Student: The target is PatD, a heterocyst frequency control protein from Nostocaceae: MQNNDELINKSQTLLTQLKNIPNNQIKIEQLHQIQAELASLLPQIQFELTSARMDSRWDEASEYRQVYQECENALDSVRTAIFKSTIIGINQDNLTELQKILDEVKTASKTQQRIKLVMSSLRLVQKLLK

The starting binder is this nanobody: QVQLQESGGGLVQPGGSLRLSCAASGFLTKHDMLSWVRQAPEKGLEWVSTINYDGSSPYYKDSVKGRFTVSRDNAKNTLYLQMNSLKPEDAAQYYCARFDVYDTDKSDEGAMLRGQGTQVTVSS

The two are predicted to dock like this:
């Protein structure tokens, strides 16, 4: 199994959990769950980055570094929401965007497509938590 | 500066086991990943396994999952690789390597800190 398959699978799991949140309201329990899911991505992104550097795949290394930065940005967003004890509603436009990413994941076969979908997932999480 | 020293290599039969150690000296940050990498003759470096600086979240190349276990003893500042069910394709010089996620230096082999390596030979 390619390691980017595992990364996209974790992203898919995260978005599916967000889609299924009761009343489309992200509460403190969901925020902690989102935080744990995002934190579990960091070592895997570091693995992909390390592998790309070692194979001299510099374009992929640059992309995975950006994914790492977006994951840290998403973690900062969720930590802020936890600190403020925020309840966050997920509007219909965001649910539509979320489903579009989930649909595209099903047909993504190339590494570059999968990295882009992971990036889009992380950016959507940041957007939801603002 | 971090220094890394590998040990524990040797000659084993197919199906055998070895445990590699990597003694790290110097200061590591939370952005440092310690990895096991290997190089077979006339081939490039191949990533094998990574663990974060606090010893959690191990990751493995697919071809070694279930056979290799990476771990870290923070009290001894030592990284381990337990290799079980060794195969001829696992034979290589094994290195312990350190990567900083935010290091953007694209220089060649000099950008990666690693030790001298330890040889693993699997008899055919």
């Amino acid at each position: 199994m390619q390691n980017n398959d595992e990364l996209i699978n974790k992203s898919q799991t995260l978005l599916t959990q967000l889609k299924n949140i009761p009343n489309n309201q992200i509460k403190i329990e969901q925020l902690h769950q989102i935080q744990a899911e995002l934190a579990s991505l960091l070592p895997q992104i570091q693995f992909e980055l390390t592998s790309a550097r070692m194979d001299s795949r510099w374009d992929e290394a640059s992309e995975y570094r950006q994914v790492y930065q977006e994951c840290e940005n998403a973690l900062d967003s969720v930590r802020t929401a936890i600190f403020k004890s925020t309840i966050i509603g997920i509007n219909q436009d965001n649910l539509t965007e979320l489903q579009k990413i989930l649909d595209e994941v099903k047909t993504a076969s190339k590494t570059q497509q999968r990295i882009k979908l992971v990036m889009s997932s992380l950016r959507l999480v940041q957007k939801l938590l603002k | 500066q971090v220094q890394l020293q590998e040990s524990g290599g040797g000659l084993v039969q197919p199906g055998g086991s070895l445990r590699l150690s990597c003694a790290a000296s110097g200061f590591l940050t939370k952005h440092d990943m310690l990895s096991w990498v290997r190089q077979a003759p006339e081939k490039g470096l191949e990533w094998v396994s990574t663990i974060n600086y606090d010893g959690s979240s191990p990751y493995y190349k697919d071809s070694v999952k279930g056979r290799f276990t990476v771990s870290r003893d923070n009290a001894k500042n030592t990284l381990y690789l337990q290799m079980n069910s060794l195969k001829p394709e696992d034979a290589a010089q094994y290195y312990c390597a350190r990567f900083d996620v935010y290091d953007t230096d694209k220089s060649d082999e000099g950008a990666m800190l690693r030790g001298q390596g330890t040889q693993v030979t699997v008899s055919s």

Where is the site?

Tutor: On a helical surface of PatD. It includes nonpolar Pro43, Phe47, Leu49, Met54 and Trp58, polar Gln44, Gln46, Thr50, Tyr68 and Gln69, and charged Arg53, Arg65 and Glu72. Numbering is sequential along each chain, without an antibody scheme. All structures and outcomes here are computed predictions, not assay results. Each mutant is made from, and compared with, the best design so far, called the reference.

Student: What does Y102L in CDR3 do?

Tutor: Predicted binding is essentially unchanged, so the start remains the reference. Neither design can be placed reliably on PatD, leaving no contacts to interpret.

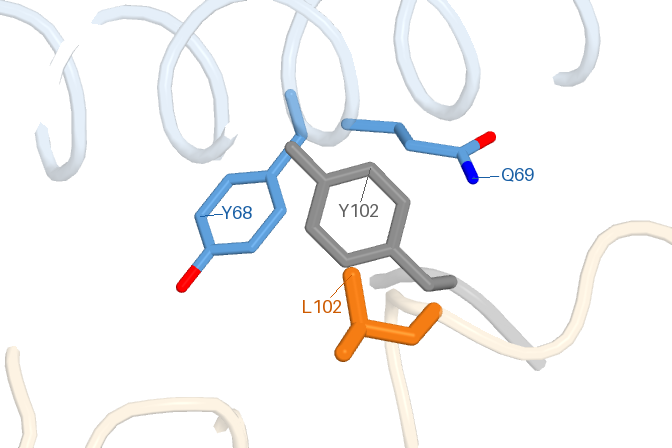
Y102L near target Tyr68 and Gln69, with the old binder laid onto the new pose, the old side chain gray, the new orange and target residues blue. Throughout, dashed lines are the polar contacts of just the one model drawn; the text counts only contacts that most of the models share.

Student: And D108L, in the same loop?

Tutor: Predicted affinity increases greatly, and this mutant becomes the reference. The binder now has a credible pose, with Leu108 against target Met54. A nonpolar side chain probably suits methionine better than a carboxylate, which is costly to bury.

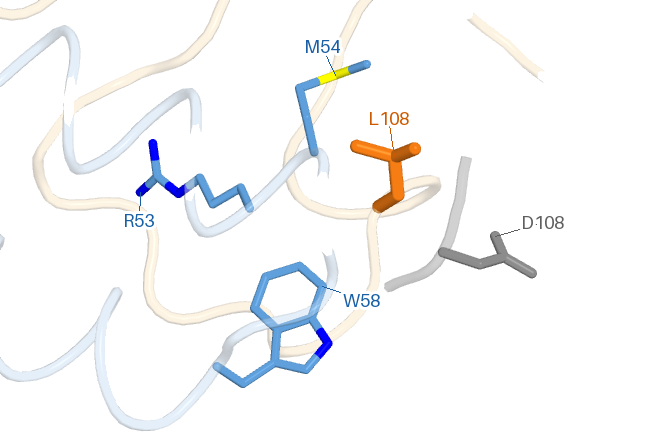
D108L with target Arg53, Met54 and Trp58.

Student: What about L108V?

Tutor: It underperforms heavily in silico, so leucine stays. Val108 still meets target Met54 and adds Arg53, but binder Lys30, Met33 and Phe99 lose contacts with target Glu72, Phe47 and Arg53, respectively. The shorter, beta-branched side chain may shift how the whole binder sits.

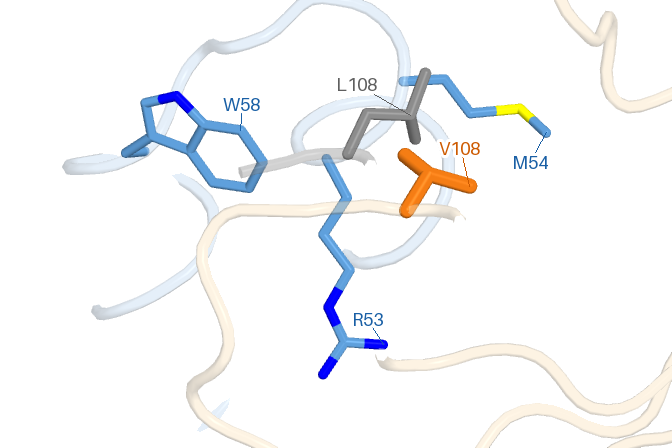
L108V with target Arg53, Met54 and Trp58.

Student: How do S57A and P58K fare together in CDR2?

Tutor: Predicted binding is improved, and both enter the reference. Ala57 rests on target Pro43 as serine does, while neither proline nor lysine at 58 keeps a lasting hold on PatD. These contacts don't explain the gain, and neither change can be credited alone.

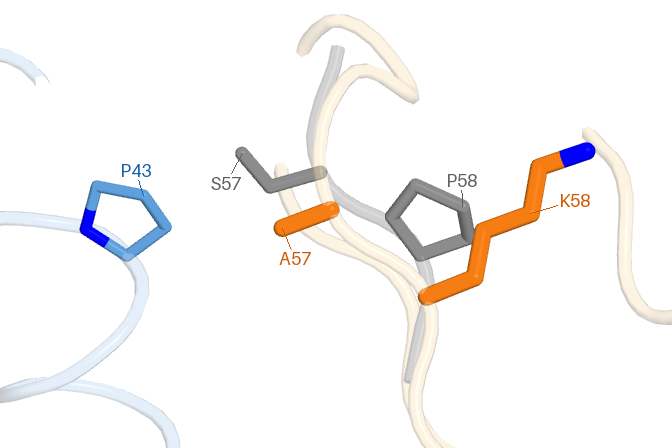
S57A and P58K with target Pro43.

Student: What happens with H31L in CDR1?

Tutor: Predicted affinity decreases, and histidine is kept. Both side chains lie against target Tyr68, but only histidine hydrogen-bonds to it, suggesting that this spot rewards a polar group as well as packing.

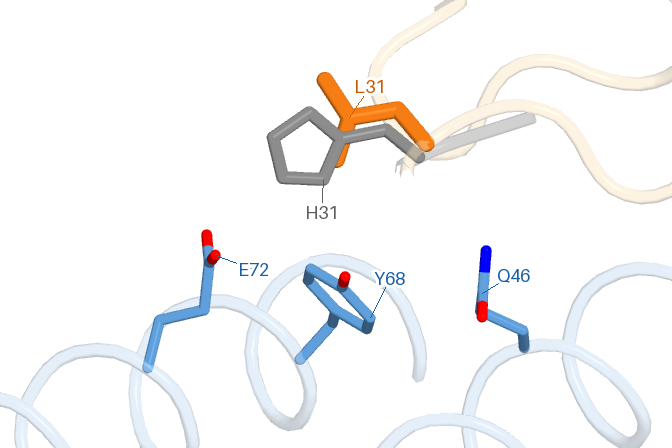
H31L with target Gln46, Tyr68 and Glu72.

Student: And Y102V in CDR3?

Tutor: It is predicted to destabilize the complex and is dropped. Binder Tyr102 lies along target Arg65, Tyr68 and Gln69 and hydrogen-bonds to Gln69 and Glu72. Valine only grazes Arg53 and Arg65, and binder Phe99 and Val101 lose contacts with Arg53. Valine seems too short to span this patch.

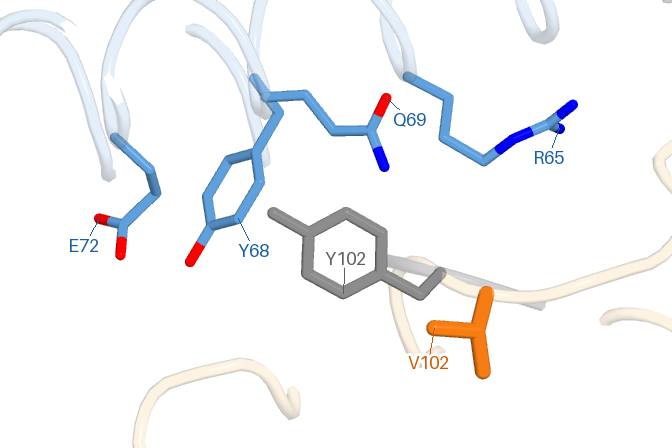
Y102V with target Arg65, Tyr68, Gln69 and Glu72.

Student: What does nearby D100H do?

Tutor: This mutant outperforms the reference in silico and replaces it. Either residue makes a backbone hydrogen bond to target Arg53, while binder His31 switches its hydrogen bond from target Tyr68 to Glu72. The local contacts offer no clear reason, though the loop's charge or shape may matter.

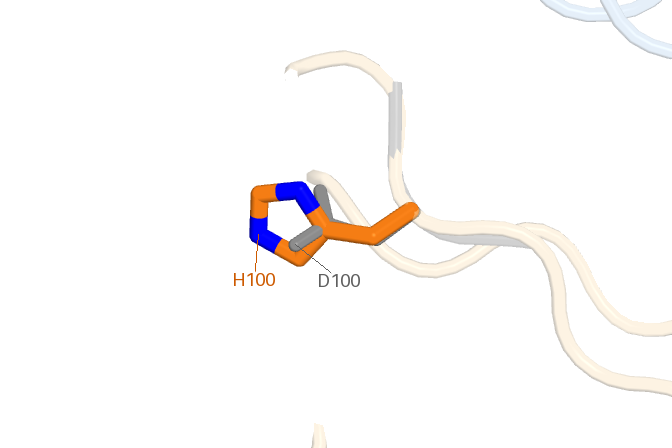
D100H, with no target residue near enough to draw.

Student: How about S35I in CDR1 with S107I in CDR3?

Tutor: Predicted binding is sharply reduced, so both serines stay. Binder Ser35 brushes target Thr50, whereas Ile35 presses on Met54. Ile107 gives up serine's faint touch on target Trp58. Despite new packing elsewhere, binder Asn52, Asp103 and Lys106 lose contacts with target Pro43, Arg65 and Trp58, respectively. Added bulk may displace the loops, but either change could be responsible.

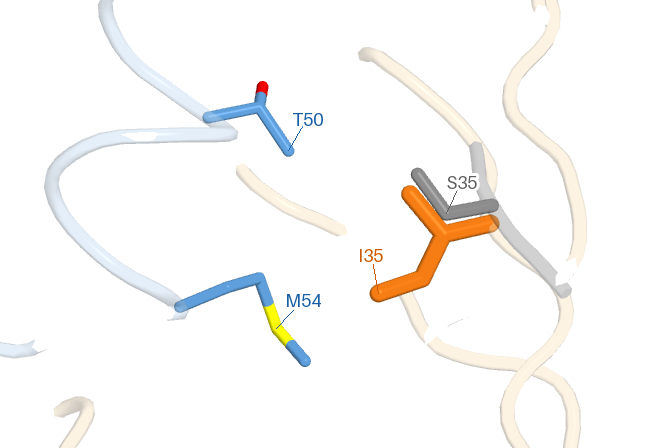
S35I with target Thr50 and Met54.

Student: What comes of Y59W in CDR2?

Tutor: Predicted affinity stays about level, and the reference stands. Binder Tyr59 hydrogen-bonds to the backbone of target Pro43 and Gln44 and leans on Gln44 and Phe47. Tryptophan lacks those bonds but covers Pro43 and Phe47, so its broader ring may compensate.

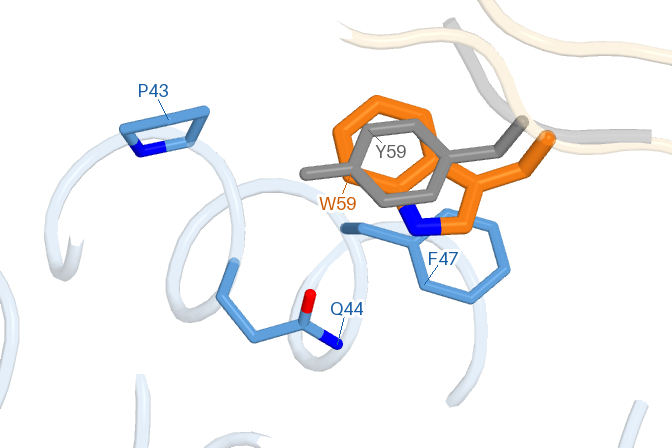
Y59W with target Pro43, Gln44 and Phe47.

Student: And Y102W with L108F, both in CDR3?

Tutor: The pair is predicted to destabilize the complex greatly, and neither is kept. Trp102 retains tyrosine's packing partners but loses the hydrogen bond to target Glu72, as does binder His31. Phe108 still meets target Met54, while binder Thr104 and Lys106 come away from target Arg65 and Trp58. The larger rings may distort the loop, though their effects can't be separated.

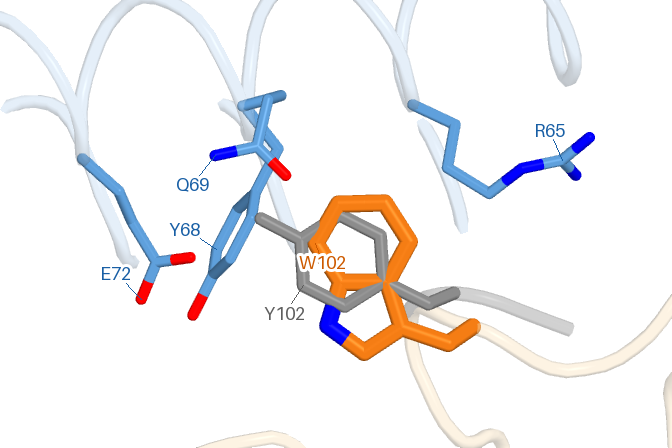
Y102W with target Arg65, Tyr68, Gln69 and Glu72.

Student: What about K30S in CDR1?

Tutor: Predicted binding is about unchanged, and the reference keeps lysine. Serine preserves the backbone hydrogen bond to target Gln46 but loses the salt bridge to Glu72. That bridge may be worth little, or a new backbone bond from binder His31 to Gln46 may offset it.

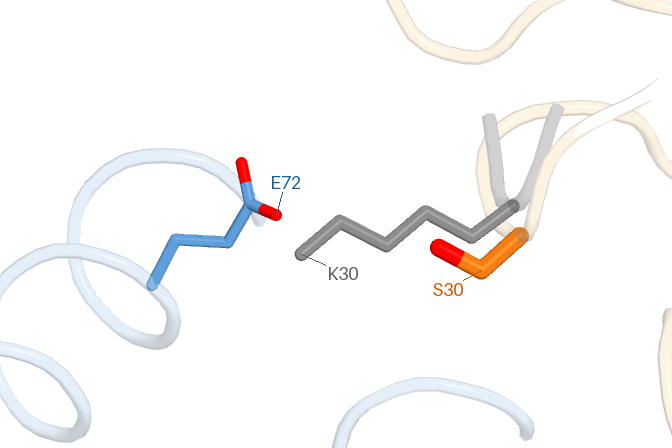
K30S with target Glu72.

Student: How does Y102L fare on the present reference?

Tutor: Here it underperforms in silico, so tyrosine stays. Leucine merely skims target Arg53, Arg65 and Gln69, without the ring's packing or its hydrogen bond to Glu72. The same change is neutral in the starting design, perhaps because there is no settled interface to damage.

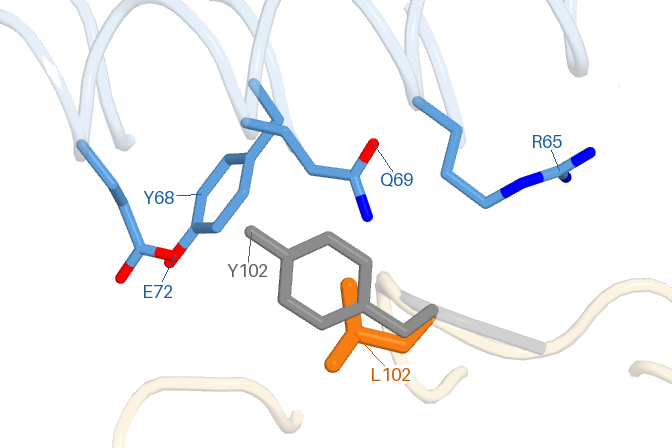
Y102L with target Arg65, Tyr68, Gln69 and Glu72.

Student: And K30H?

Tutor: Predicted affinity hardly moves, leaving the reference in place. Histidine keeps the backbone bond to target Gln46 and replaces the Glu72 salt bridge with a hydrogen bond. Like serine, it suggests that a positive charge is optional here.

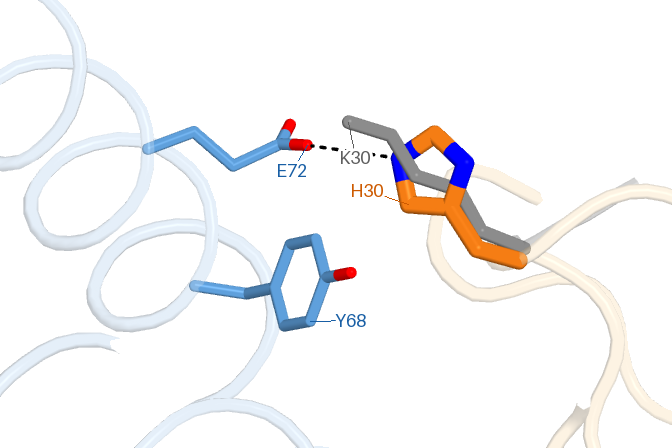
K30H with target Tyr68 and Glu72.

Student: What do Y59I and S107Y do together?

Tutor: Predicted binding is reduced, and both are set aside. Ile59 touches target Phe47 but cannot supply tyrosine's hydrogen bonds, while Tyr107, like serine, only brushes target Trp58. Binder Trp47, Thr104 and Lys106 also lose packing, so the cost could arise in either loop.

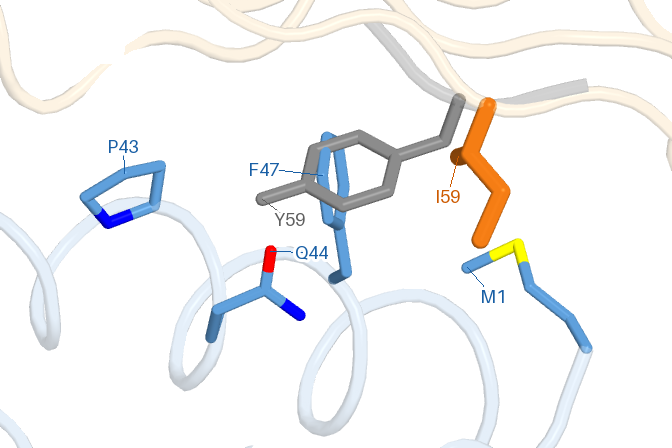
Y59I with target Met1, Pro43, Gln44 and Phe47.

Student: What is the effect of F99T in CDR3?

Tutor: Predicted affinity decreases, so phenylalanine remains. Its ring sits against target Thr50, Arg53 and Met54, whereas threonine scarcely reaches Thr50 and Arg53. Binder Met112 picks up contact with Met54, apparently without making up for the missing ring.

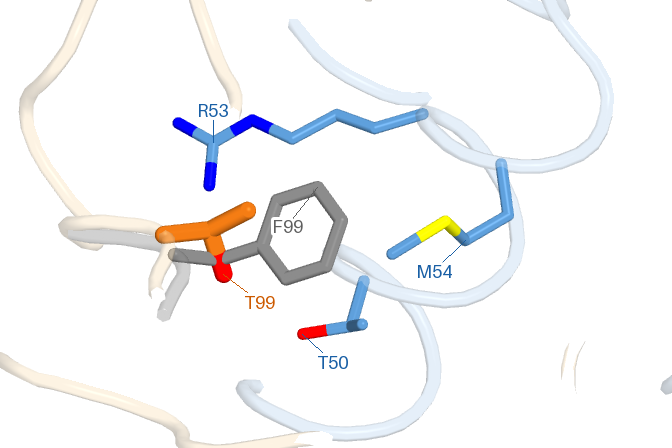
F99T with target Thr50, Arg53 and Met54.

Student: And T50Y with Y59H, in the binder's CDR2?

Tutor: This mutant roughly matches the reference in silico and is not adopted. Binder Thr50 contacts target Phe47; Tyr50 also reaches target Thr50 and Gln46, hydrogen-bonding to the latter. His59 keeps Phe47 but loses the bonds to the target backbone. Gains and losses may cancel.

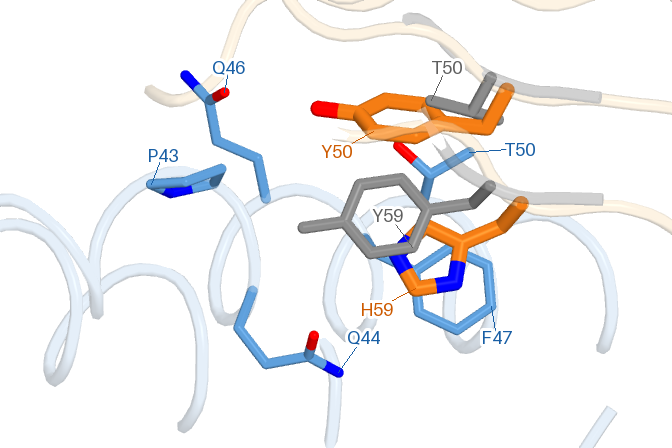
Binder changes T50Y and Y59H with target Pro43, Gln44, Gln46, Phe47 and Thr50.

Student: Which design comes out best overall?

Tutor: The one carrying S57A, P58K, D100H and D108L, which far outperforms the start in silico and has a confidently modelled interface: QVQLQESGGGLVQPGGSLRLSCAASGFLTKHDMLSWVRQAPEKGLEWVSTINYDGSAKYYKDSVKGRFTVSRDNAKNTLYLQMNSLKPEDAAQYYCARFHVYDTDKSLEGAMLRGQGTQVTVSS

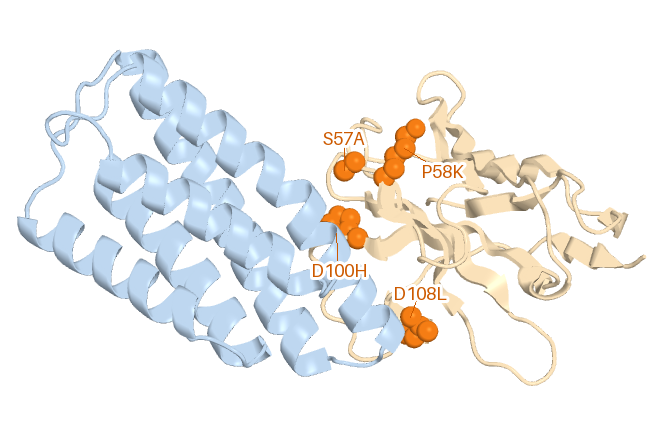
The whole final complex, with the target pale blue, the binder pale orange and side chains differing from the start as orange spheres.

Student: So what does PatD want from a binder?

Tutor: The predictions favor a closely fitted CDR3, with leucine at 108 against target Met54, phenylalanine at 99 across target Thr50, Arg53 and Met54, and tyrosine at 102 along target Arg65, Tyr68 and Gln69, hydrogen-bonding to Glu72. In CDR1 they prefer His31, which can both pack and hydrogen-bond. They also favor binder His100 and the Ala57 and Lys58 pair, for unclear reasons.

Binder position 30 accepts several polar side chains, and 59 takes tyrosine or tryptophan beside target Phe47. The predictions argue against aspartate or valine at 108, leucine at 31, and smaller nonaromatic residues at 99 or 102. They also disfavor the bulkier pairs at 35 and 107 or at 102 and 108, and Y59I with S107Y, all of which lose contacts elsewhere along CDR3.